# Fitting a minibinder to a Campylobacterales transposase family protein

The target is a transposase family protein from Campylobacterales, possibly a single domain of it. Its binding site is mostly helical, mixing hydrophobic side chains with polar and charged ones.

Target sequence: MKLTRTKALLESLKSIPDYRVDTGKIEYPLHEVLFMTLFALIKGNTTFKDIFSWMIYNKDNAILKEIFDKEEITIPSKSTYHRLLINTDNNALEKVFREFFFHSLHKKILLLTGSG

The binder has 65 residues and meets the site with two helices.

Starting sequence: MFQEQLNSLRKFFKRIEDLIKDLEEDARAGEKSPKEIADEAYKEAQRILDDFFSDFRKIKKKYEN

Here is the predicted structure of the unmutated complex.
Amino acid sequence: MKLTRTKALLESLKSIPDYRVDTGKIEYPLHEVLFMTLFALIKGNTTFKDIFSWMIYNKDNAILKEIFDKEEITIPSKSTYHRLLINTDNNALEKVFREFFFHSLHKKILLLTGSG
Amino acid sequence: MFQEQLNSLRKFFKRIEDLIKDLEEDARAGEKSPKEIADEAYKEAQRILDDFFSDFRKIKKKYEN
Repeated sequence: MKLTRTKALLESLKSIPDYRVDTGKIEYPLHEVLFMTLFALIKGNTTFKDIFSWMIYNKDNAILKEIFDKEEITIPSKSTYHRLLINTDNNALEKVFREFFFHSLHKKILLLTGSG
Repeated sequence: MFQEQLNSLRKFFKRIEDLIKDLEEDARAGEKSPKEIADEAYKEAQRILDDFFSDFRKIKKKYEN
């Protein structure tokens, strides 16, 4: 259930264009980096240092490997991570946020009010 | 720019957490109808999202000039 919703978030993030057009050399897909950033924030990490440390700590996390359908997760350098976040298409990110969080809130409301 | 965007994201998630807590309290108290609870929550969620992306665009604009 939580895993199903997190996979849906990952799929939505794939709609955000990766500004790096060199597909043969991308080791850190944008949607994976964004997913990990959002997940770290949800877990209470607040600074760049804490979020990046969270990503390093969790690269071996079996749940993340299952979500990404990968045997190994590669974490970018701090400078690469910074550039990925700066260059993300904000309009595409907004669409993903509104769709995902509004839908999640709708389900929570149904649960709490007895509609679901 | 990057740290400012992270601060804005953190504020967004804090406001969502607080909204969820208010929802849970309203449901537990039983003083509001389910429709009142839902309407208030959707209105606040819309405000939270609007505020977040307004902030996010302002931050981005500062660094485009």

All complexes here are computer models, and the binding outcomes drawn from them are predicted rather than measured. Mutations are always in the binder, and each variant is built on, and compared with, the best design so far.

## 1. Phe52→Lys

Q: Binder Phe52, on the second helix, rests against target Phe97. What happens with lysine there?

A: The model finds binding less likely and cannot place the binder with confidence. A charge probably sits poorly against that aromatic ring.

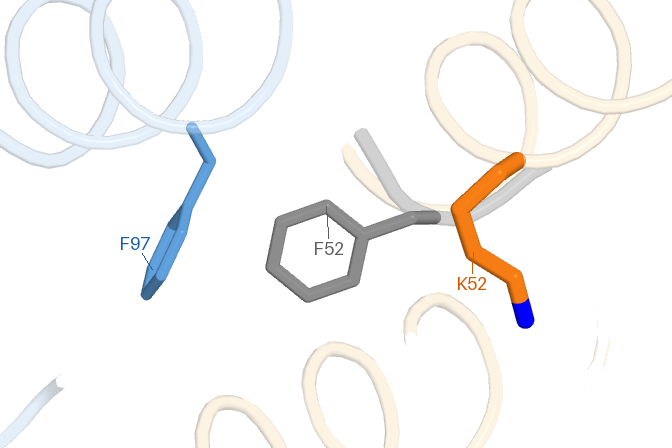
Phe52→Lys beside target Phe97, with the old side chain gray, the new one orange and target residues blue. The close-ups each come from a single predicted structure, whose polar contacts are dashed; the text counts only contacts that most of the models share.

## 2. Phe2→Val/Phe13→Val

Q: On the binder's first helix, Phe2 touches target Phe48 and Leu85, while Phe13 touches target Leu38, Leu41, Ile42 and Phe101. How do valines compare?

A: Binding is more likely by the model, and both mutations carry forward. Val2 adds target His82 and Ile86, while Val13 keeps only target Ile42. Compact Val2 may nestle in better, though neither change is tested alone.

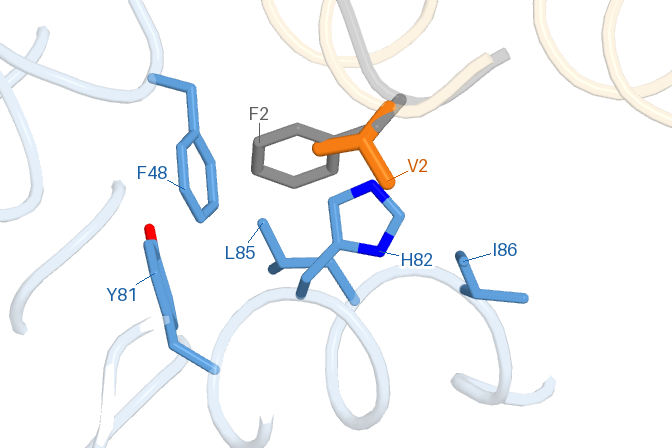
Phe2→Val among target Phe48, His82, Leu85 and Ile86.

## 3. Phe56→Leu

Q: Binder Phe56, late in the second helix, grazes target Asn90 and Leu93. What does leucine do?

A: It makes predicted binding far more likely and is kept. Leu56 packs against target Asn90, and binder Ala41 meets target Leu105. Losing the ring may help the helix settle, though these modest contact changes hardly explain so large a gain.

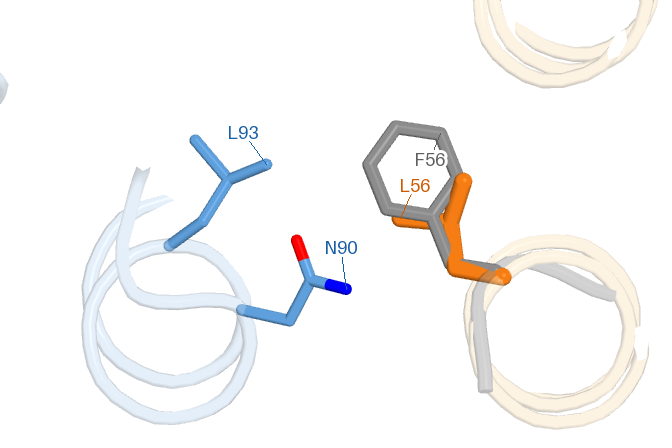
Phe56→Leu near target Asn90 and Leu93.

## 4. Ala27→Phe

Q: Binder Ala27, late in the first helix, touches target Leu112. Does a large ring change things?

A: Modelled binding is about as likely as before, so alanine stays. Phe27 adds target Thr113, but binder Pro34 and Ile37 lose that residue, perhaps making an even trade.

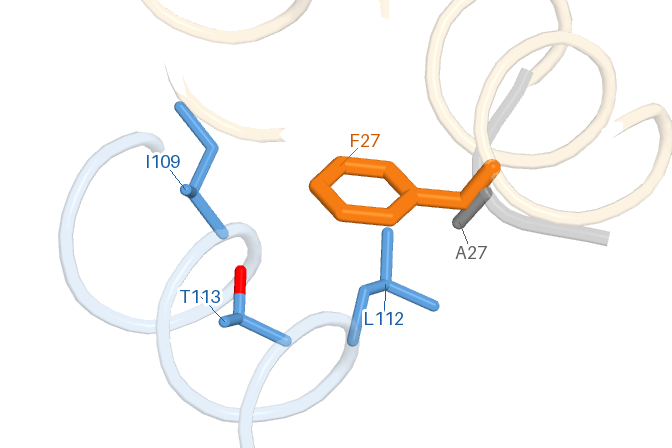
Ala27→Phe beside target Ile109, Leu112 and Thr113.

## 5. Val13→Phe/Ala27→Phe

Q: Binder Val13 touches target Ile42, and binder Ala27 touches target Leu112. What if both become phenylalanine?

A: The prediction hardly moves, and neither is kept. Phe13 regains its original contacts and Phe27 again reaches target Thr113. Position 13 seems to accept either hydrophobic size, which suggests Val2 drove the gain in variant 2.

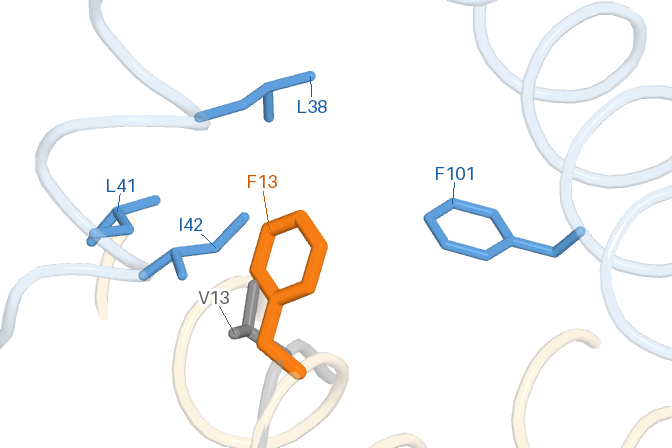
Val13→Phe among target Leu38, Leu41, Ile42 and Phe101.

## 6. Tyr42→Leu/Leu49→Lys

Q: Binder Tyr42 lies against target Phe102, Leu105, His106 and Ile109, hydrogen-bonding to the histidine. Binder Leu49 touches target Phe97 and Arg98. How do leucine and lysine fare?

A: By the model, this variant is far less likely to bind. No reliable arrangement emerges. Leucine cannot make tyrosine's hydrogen bond, and lysine brings positive charge toward target Arg98, so either could be responsible.

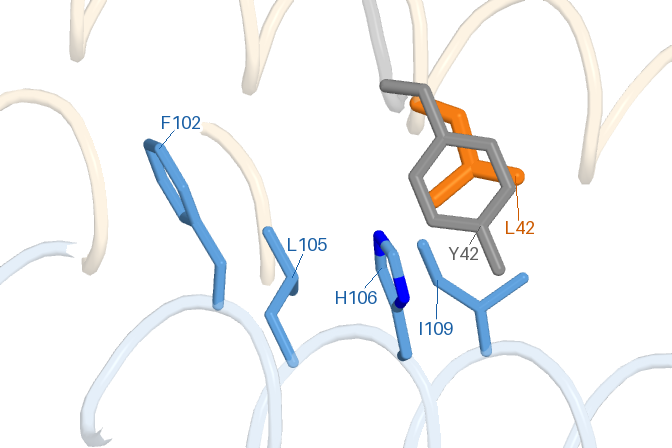
Tyr42→Leu with target Phe102, Leu105, His106 and Ile109.

## 7. Ile20→Leu/Leu49→Ala

Q: Binder Ile20 leans on target Lys108, and binder Leu49 on target Phe97 and Arg98. What follows from reshaping one and shortening the other?

A: The computed chance of binding drops sharply. Leu20 only brushes target Leu105 and Lys108, and Ala49 loses target Phe97. Thinner hydrophobic packing at either position is a plausible cause.

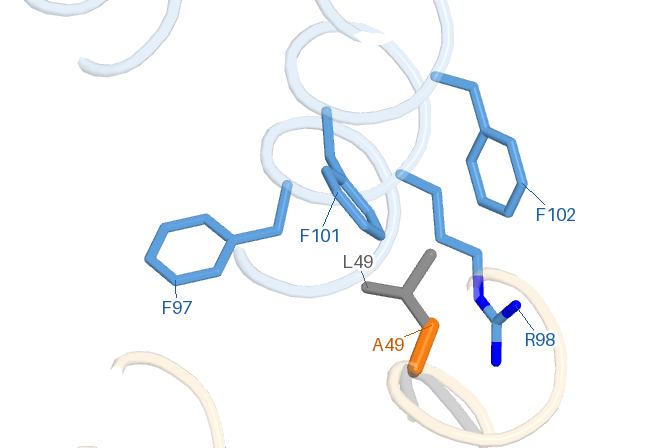
Leu49→Ala near target Phe97, Arg98, Phe101 and Phe102.

## 8. Gln5→Val/Phe12→Trp/Phe53→Trp

Q: In the binder, Gln5 skims target Leu85 and Asn90, Phe12 meets target Phe97 and Phe101, and Phe53 meets target Leu93, Glu94 and Phe97. What do a valine and two tryptophans bring?

A: Binding becomes far less likely in the model. Val5 has no stable contact, Trp12 keeps its partners, and Trp53 touches target Asn91 and Glu94 only. That larger ring may not fit its hydrophobic spot, though the other mutations could contribute.

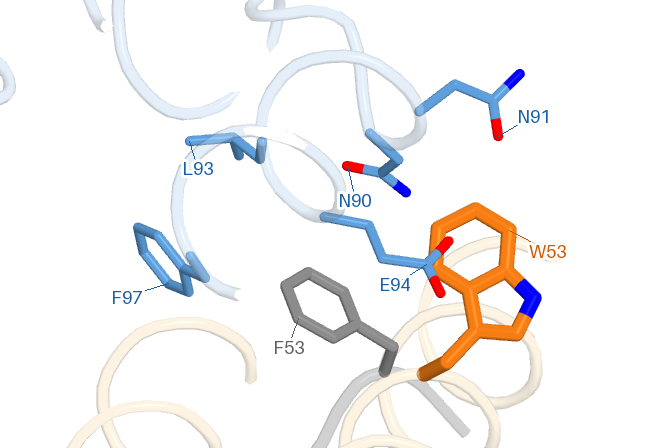
Phe53→Trp with target Asn91, Leu93, Glu94 and Phe97.

## 9. Leu19→Trp/Phe53→Arg

Q: Binder Leu19 touches target Leu105, and binder Phe53 covers target Leu93, Glu94 and Phe97. What about tryptophan and arginine?

A: The model rates this variant much less likely to bind. Trp19 adds target Ile109. Arg53 forms a salt bridge with target Glu94, but gives up the hydrophobic contacts and sits near positive target Arg98. Lost packing, repulsion and tryptophan's bulk may all count.

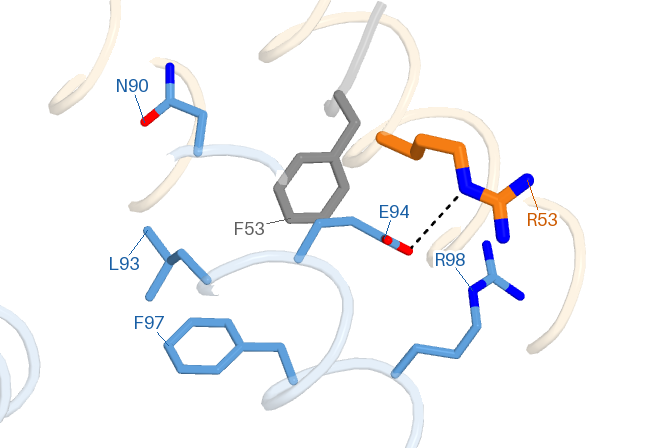
Phe53→Arg near target Leu93, Glu94, Phe97 and Arg98.

## 10. Ala27→Phe/Ala45→Ile/Phe52→Leu

Q: In the binder, Ala27 touches target Leu112, Ala45 just reaches target Leu105, and Phe52 rests on target Phe97. What comes of redistributing their bulk?

A: The variant is more likely to bind, by the model, and becomes the best design so far. Ile45 packs against target Phe101, Phe102 and Leu105, Leu52 keeps target Phe97, and Phe27 adds target Thr113. Filling space at position 45 is an appealing explanation, since Phe27 alone changed little, but Ile45 is not tested separately.

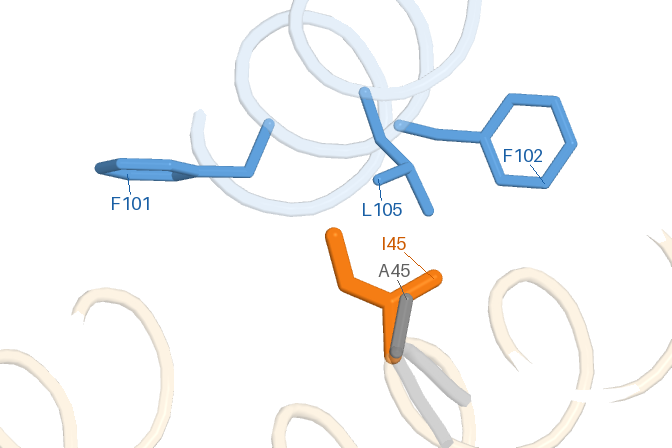
Ala45→Ile facing target Phe101, Phe102 and Leu105.

## 11. Val13→Arg

Q: Binder Val13 now touches target Leu41 and Ile42. How does arginine compare?

A: Predicted binding is less likely. Arg13 keeps only target Ile42, and binder Arg10 loses its packing and hydrogen bond with target Leu41. This nonpolar patch apparently suits valine or phenylalanine better than a long, charged side chain.

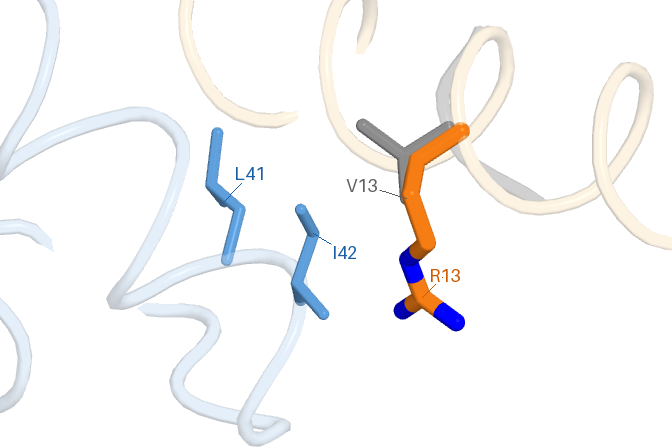
Val13→Arg beside target Leu41 and Ile42.

## 12. Ile45→Gly/Lys58→Glu/Lys61→Arg

Q: Binder Ile45 contacts target Phe101, Phe102 and Leu105, while binder Lys58 and Lys61 have no lasting target partners. What if all three change?

A: The modelled likelihood of binding falls steeply. Gly45 only grazes target Phe102 and Leu105, and the other two remain off the interface. Glycine is the likeliest cause, as it removes packing and tends to loosen helices, though the charge reversal could matter too.

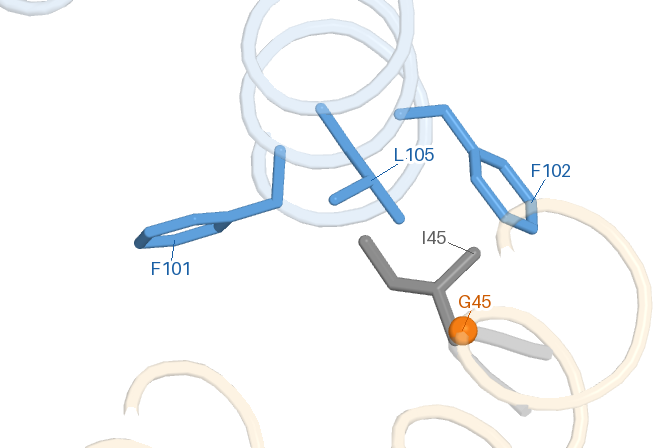
Ile45→Gly with target Phe101, Phe102 and Leu105.

## 13. Phe27→Arg/Leu49→Lys/Leu56→Phe

Q: In the binder, Phe27 meets target Leu112 and Thr113, Leu49 meets target Phe97 and Arg98, and Leu56 now skims target Asn90 and Leu93. What do two positive charges and a ring do?

A: They leave binding far less likely by the model, which finds no trustworthy placement. Charges replace hydrophobic contacts and variant 3 is reversed, so several penalties may combine.

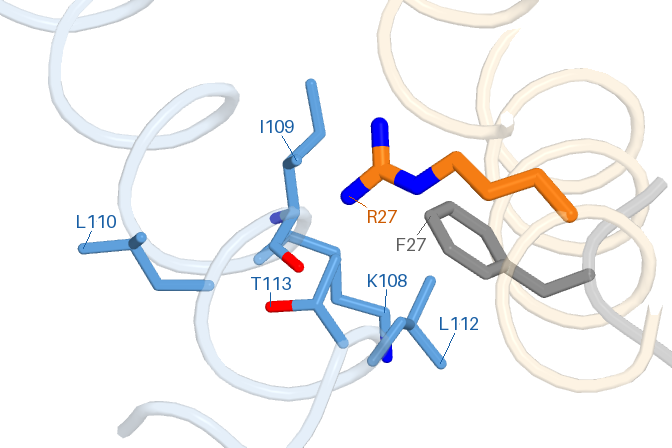
Phe27→Arg, overlaid on the earlier design's pose, near target Leu112 and Thr113.

## 14. Val2→Leu/Phe12→Tyr/Arg57→Phe

Q: Binder Val2 touches target Phe48, His82, Leu85 and Ile86, and binder Phe12 touches target Phe97 and Phe101. Binder Arg57 hydrogen-bonds to target Asn91 and pairs with target Glu94. How do their replacements fare?

A: The model makes binding much less likely. Leu2 loses target Ile86, and neither Tyr12 nor Phe57 holds a steady contact. Tyrosine's hydroxyl may be unwelcome among the target's rings, but the effects cannot be separated.

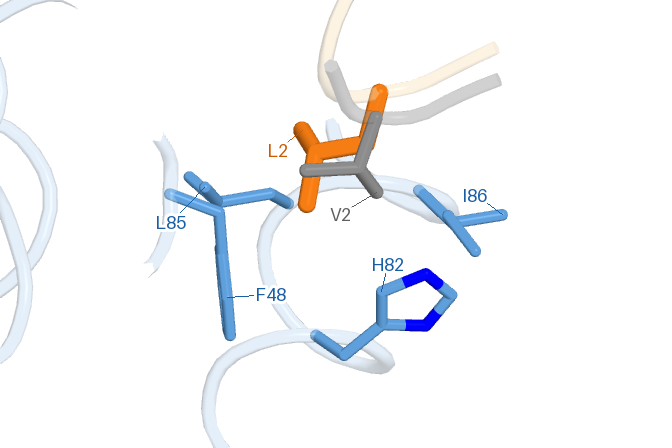
Val2→Leu among target Phe48, His82, Leu85 and Ile86.

## 15. Gln3→Arg/Leu6→Pro/Arg10→Glu

Q: Binder Gln3 hydrogen-bonds to the target backbone at Thr46 and Phe48, as binder Arg10 does at target Leu41. Binder Leu6 touches target Phe48 and Ile51. What happens when this stretch changes?

A: Binding is predicted to be far less likely. The binder's position is too uncertain to read contacts. Proline probably disrupts the first helix, and the other mutations may cost hydrogen bonds.

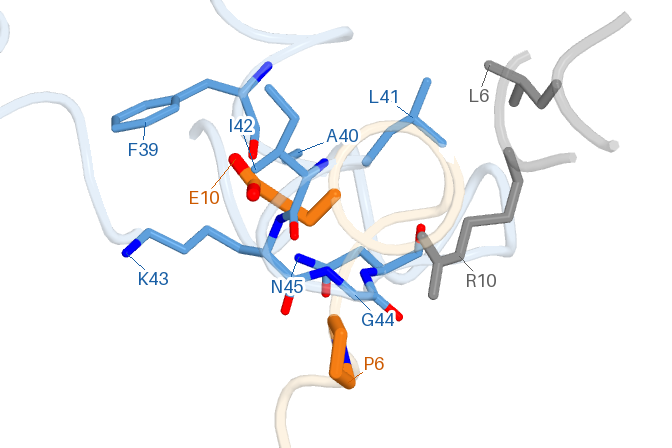
Leu6→Pro/Arg10→Glu, overlaid on the earlier design's pose, near target Leu41, Ile42 and Gly44.

## 16. Leu49→Glu/Leu56→His

Q: Binder Leu49 lies against target Phe97 and Arg98, and binder Leu56 brushes target Asn90 and Leu93. How do polar side chains behave here?

A: This variant is much less likely to bind, by the model. Glu49 moves to target Phe102, and His56 hydrogen-bonds to target Asn91 and Glu94. Binder Val2 loses target Phe48 and His82, suggesting a wider shift that the new bonds do not repay.

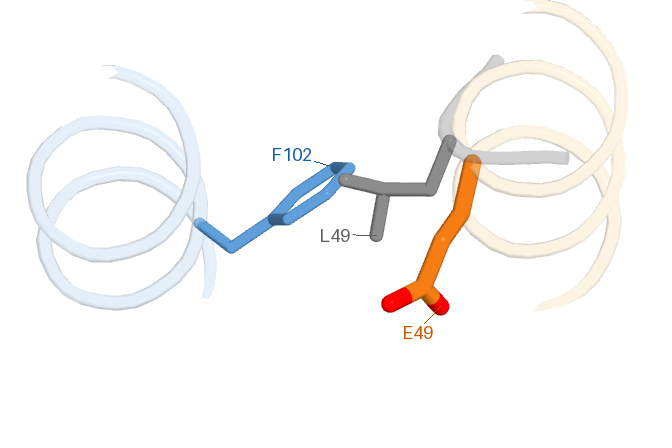
Leu49→Glu near target Phe102, with the old binder overlaid on the new pose.

## 17. Arg57→Gln

Q: Binder Arg57 makes a hydrogen bond to target Asn91 and a salt bridge to target Glu94. What does neutral glutamine change?

A: The modelled chance of binding is essentially unchanged, and arginine stays. Gln57 merely grazes target Asn90. The lost bonds apparently add little, perhaps because water competes for them.

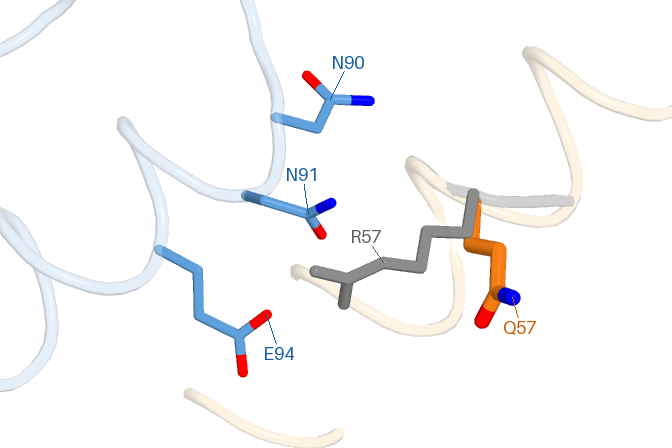
Arg57→Gln near target Asn90, Asn91 and Glu94.

## 18. Ala38→Asp

Q: Binder Ala38, early in the second helix, sits against target Ile109. What is the effect of aspartate?

A: Predicted binding becomes far less likely. Asp38 leaves target Ile109 and only skims target His106, while binder Leu19, Leu23 and Glu24 also lose packing. A charge in this close hydrophobic contact probably pushes that end of the binder away.

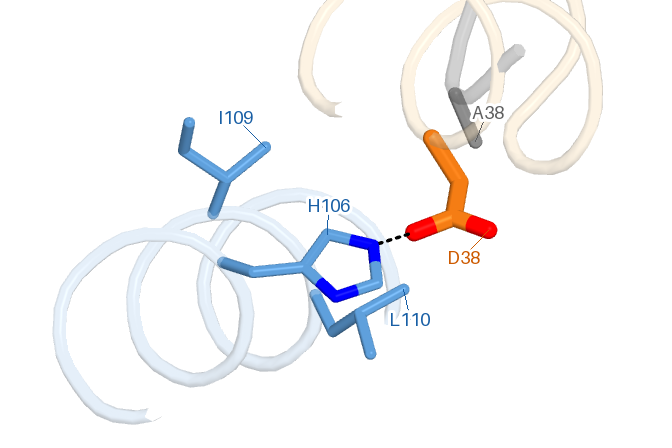
Ala38→Asp beside target His106, Ile109 and Leu110.

## 19. Glu17→Asp

Q: Binder Glu17, on the first helix, lightly touches target Ile42. Does a shorter acid matter?

A: The model finds binding about equally likely, and glutamate stays. Asp17 makes no lasting contact, suggesting a peripheral position.

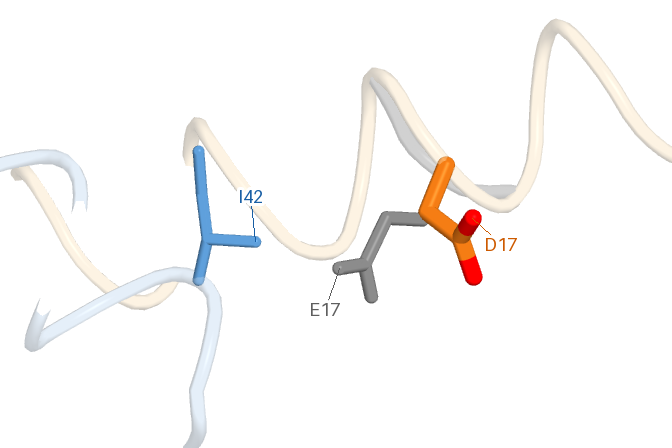
Glu17→Asp near target Ile42.

## What this target wants

The best design overall is variant 10, which the model finds far more likely to bind than the start. It carries Phe2→Val/Phe13→Val/Ala27→Phe/Ala45→Ile/Phe52→Leu/Phe56→Leu.

Final sequence: MVQEQLNSLRKFVKRIEDLIKDLEEDFRAGEKSPKEIADEAYKEIQRILDDLFSDLRKIKKKYEN

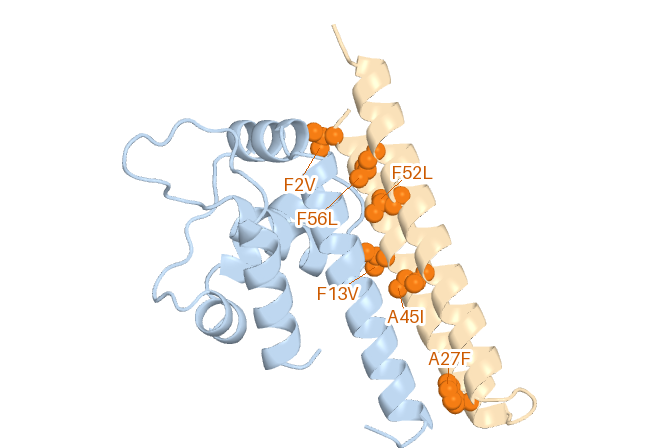
The final complex, with the target pale blue, the binder pale orange and side chains that differ from the start as orange spheres.

The predictions favor a continuous hydrophobic face across both helices. At its center, binder Phe12, Ile45, Leu49, Leu52 and Phe53 cover the patch around target Phe97, Phe101 and Phe102, and binder Tyr42 adds a hydrogen bond to target His106. At one end, binder Val2 and Leu6 meet target Phe48, while binder Gln3 and Arg10 bond to the target backbone. Most of these were changed in groups, so their individual weights are uncertain.

Fit seems to count for more than bulk. In the binder, the model strongly prefers leucine to phenylalanine at 56, accepts valine or phenylalanine at 13, and is largely indifferent to Ala27→Phe, Arg57→Gln and Glu17→Asp.

The predictions argue most directly against charge at binder positions 13, 38 and 52. With less certainty, they also favor keeping Leu49 and Phe53, and keeping proline and glycine out of the contacting helices.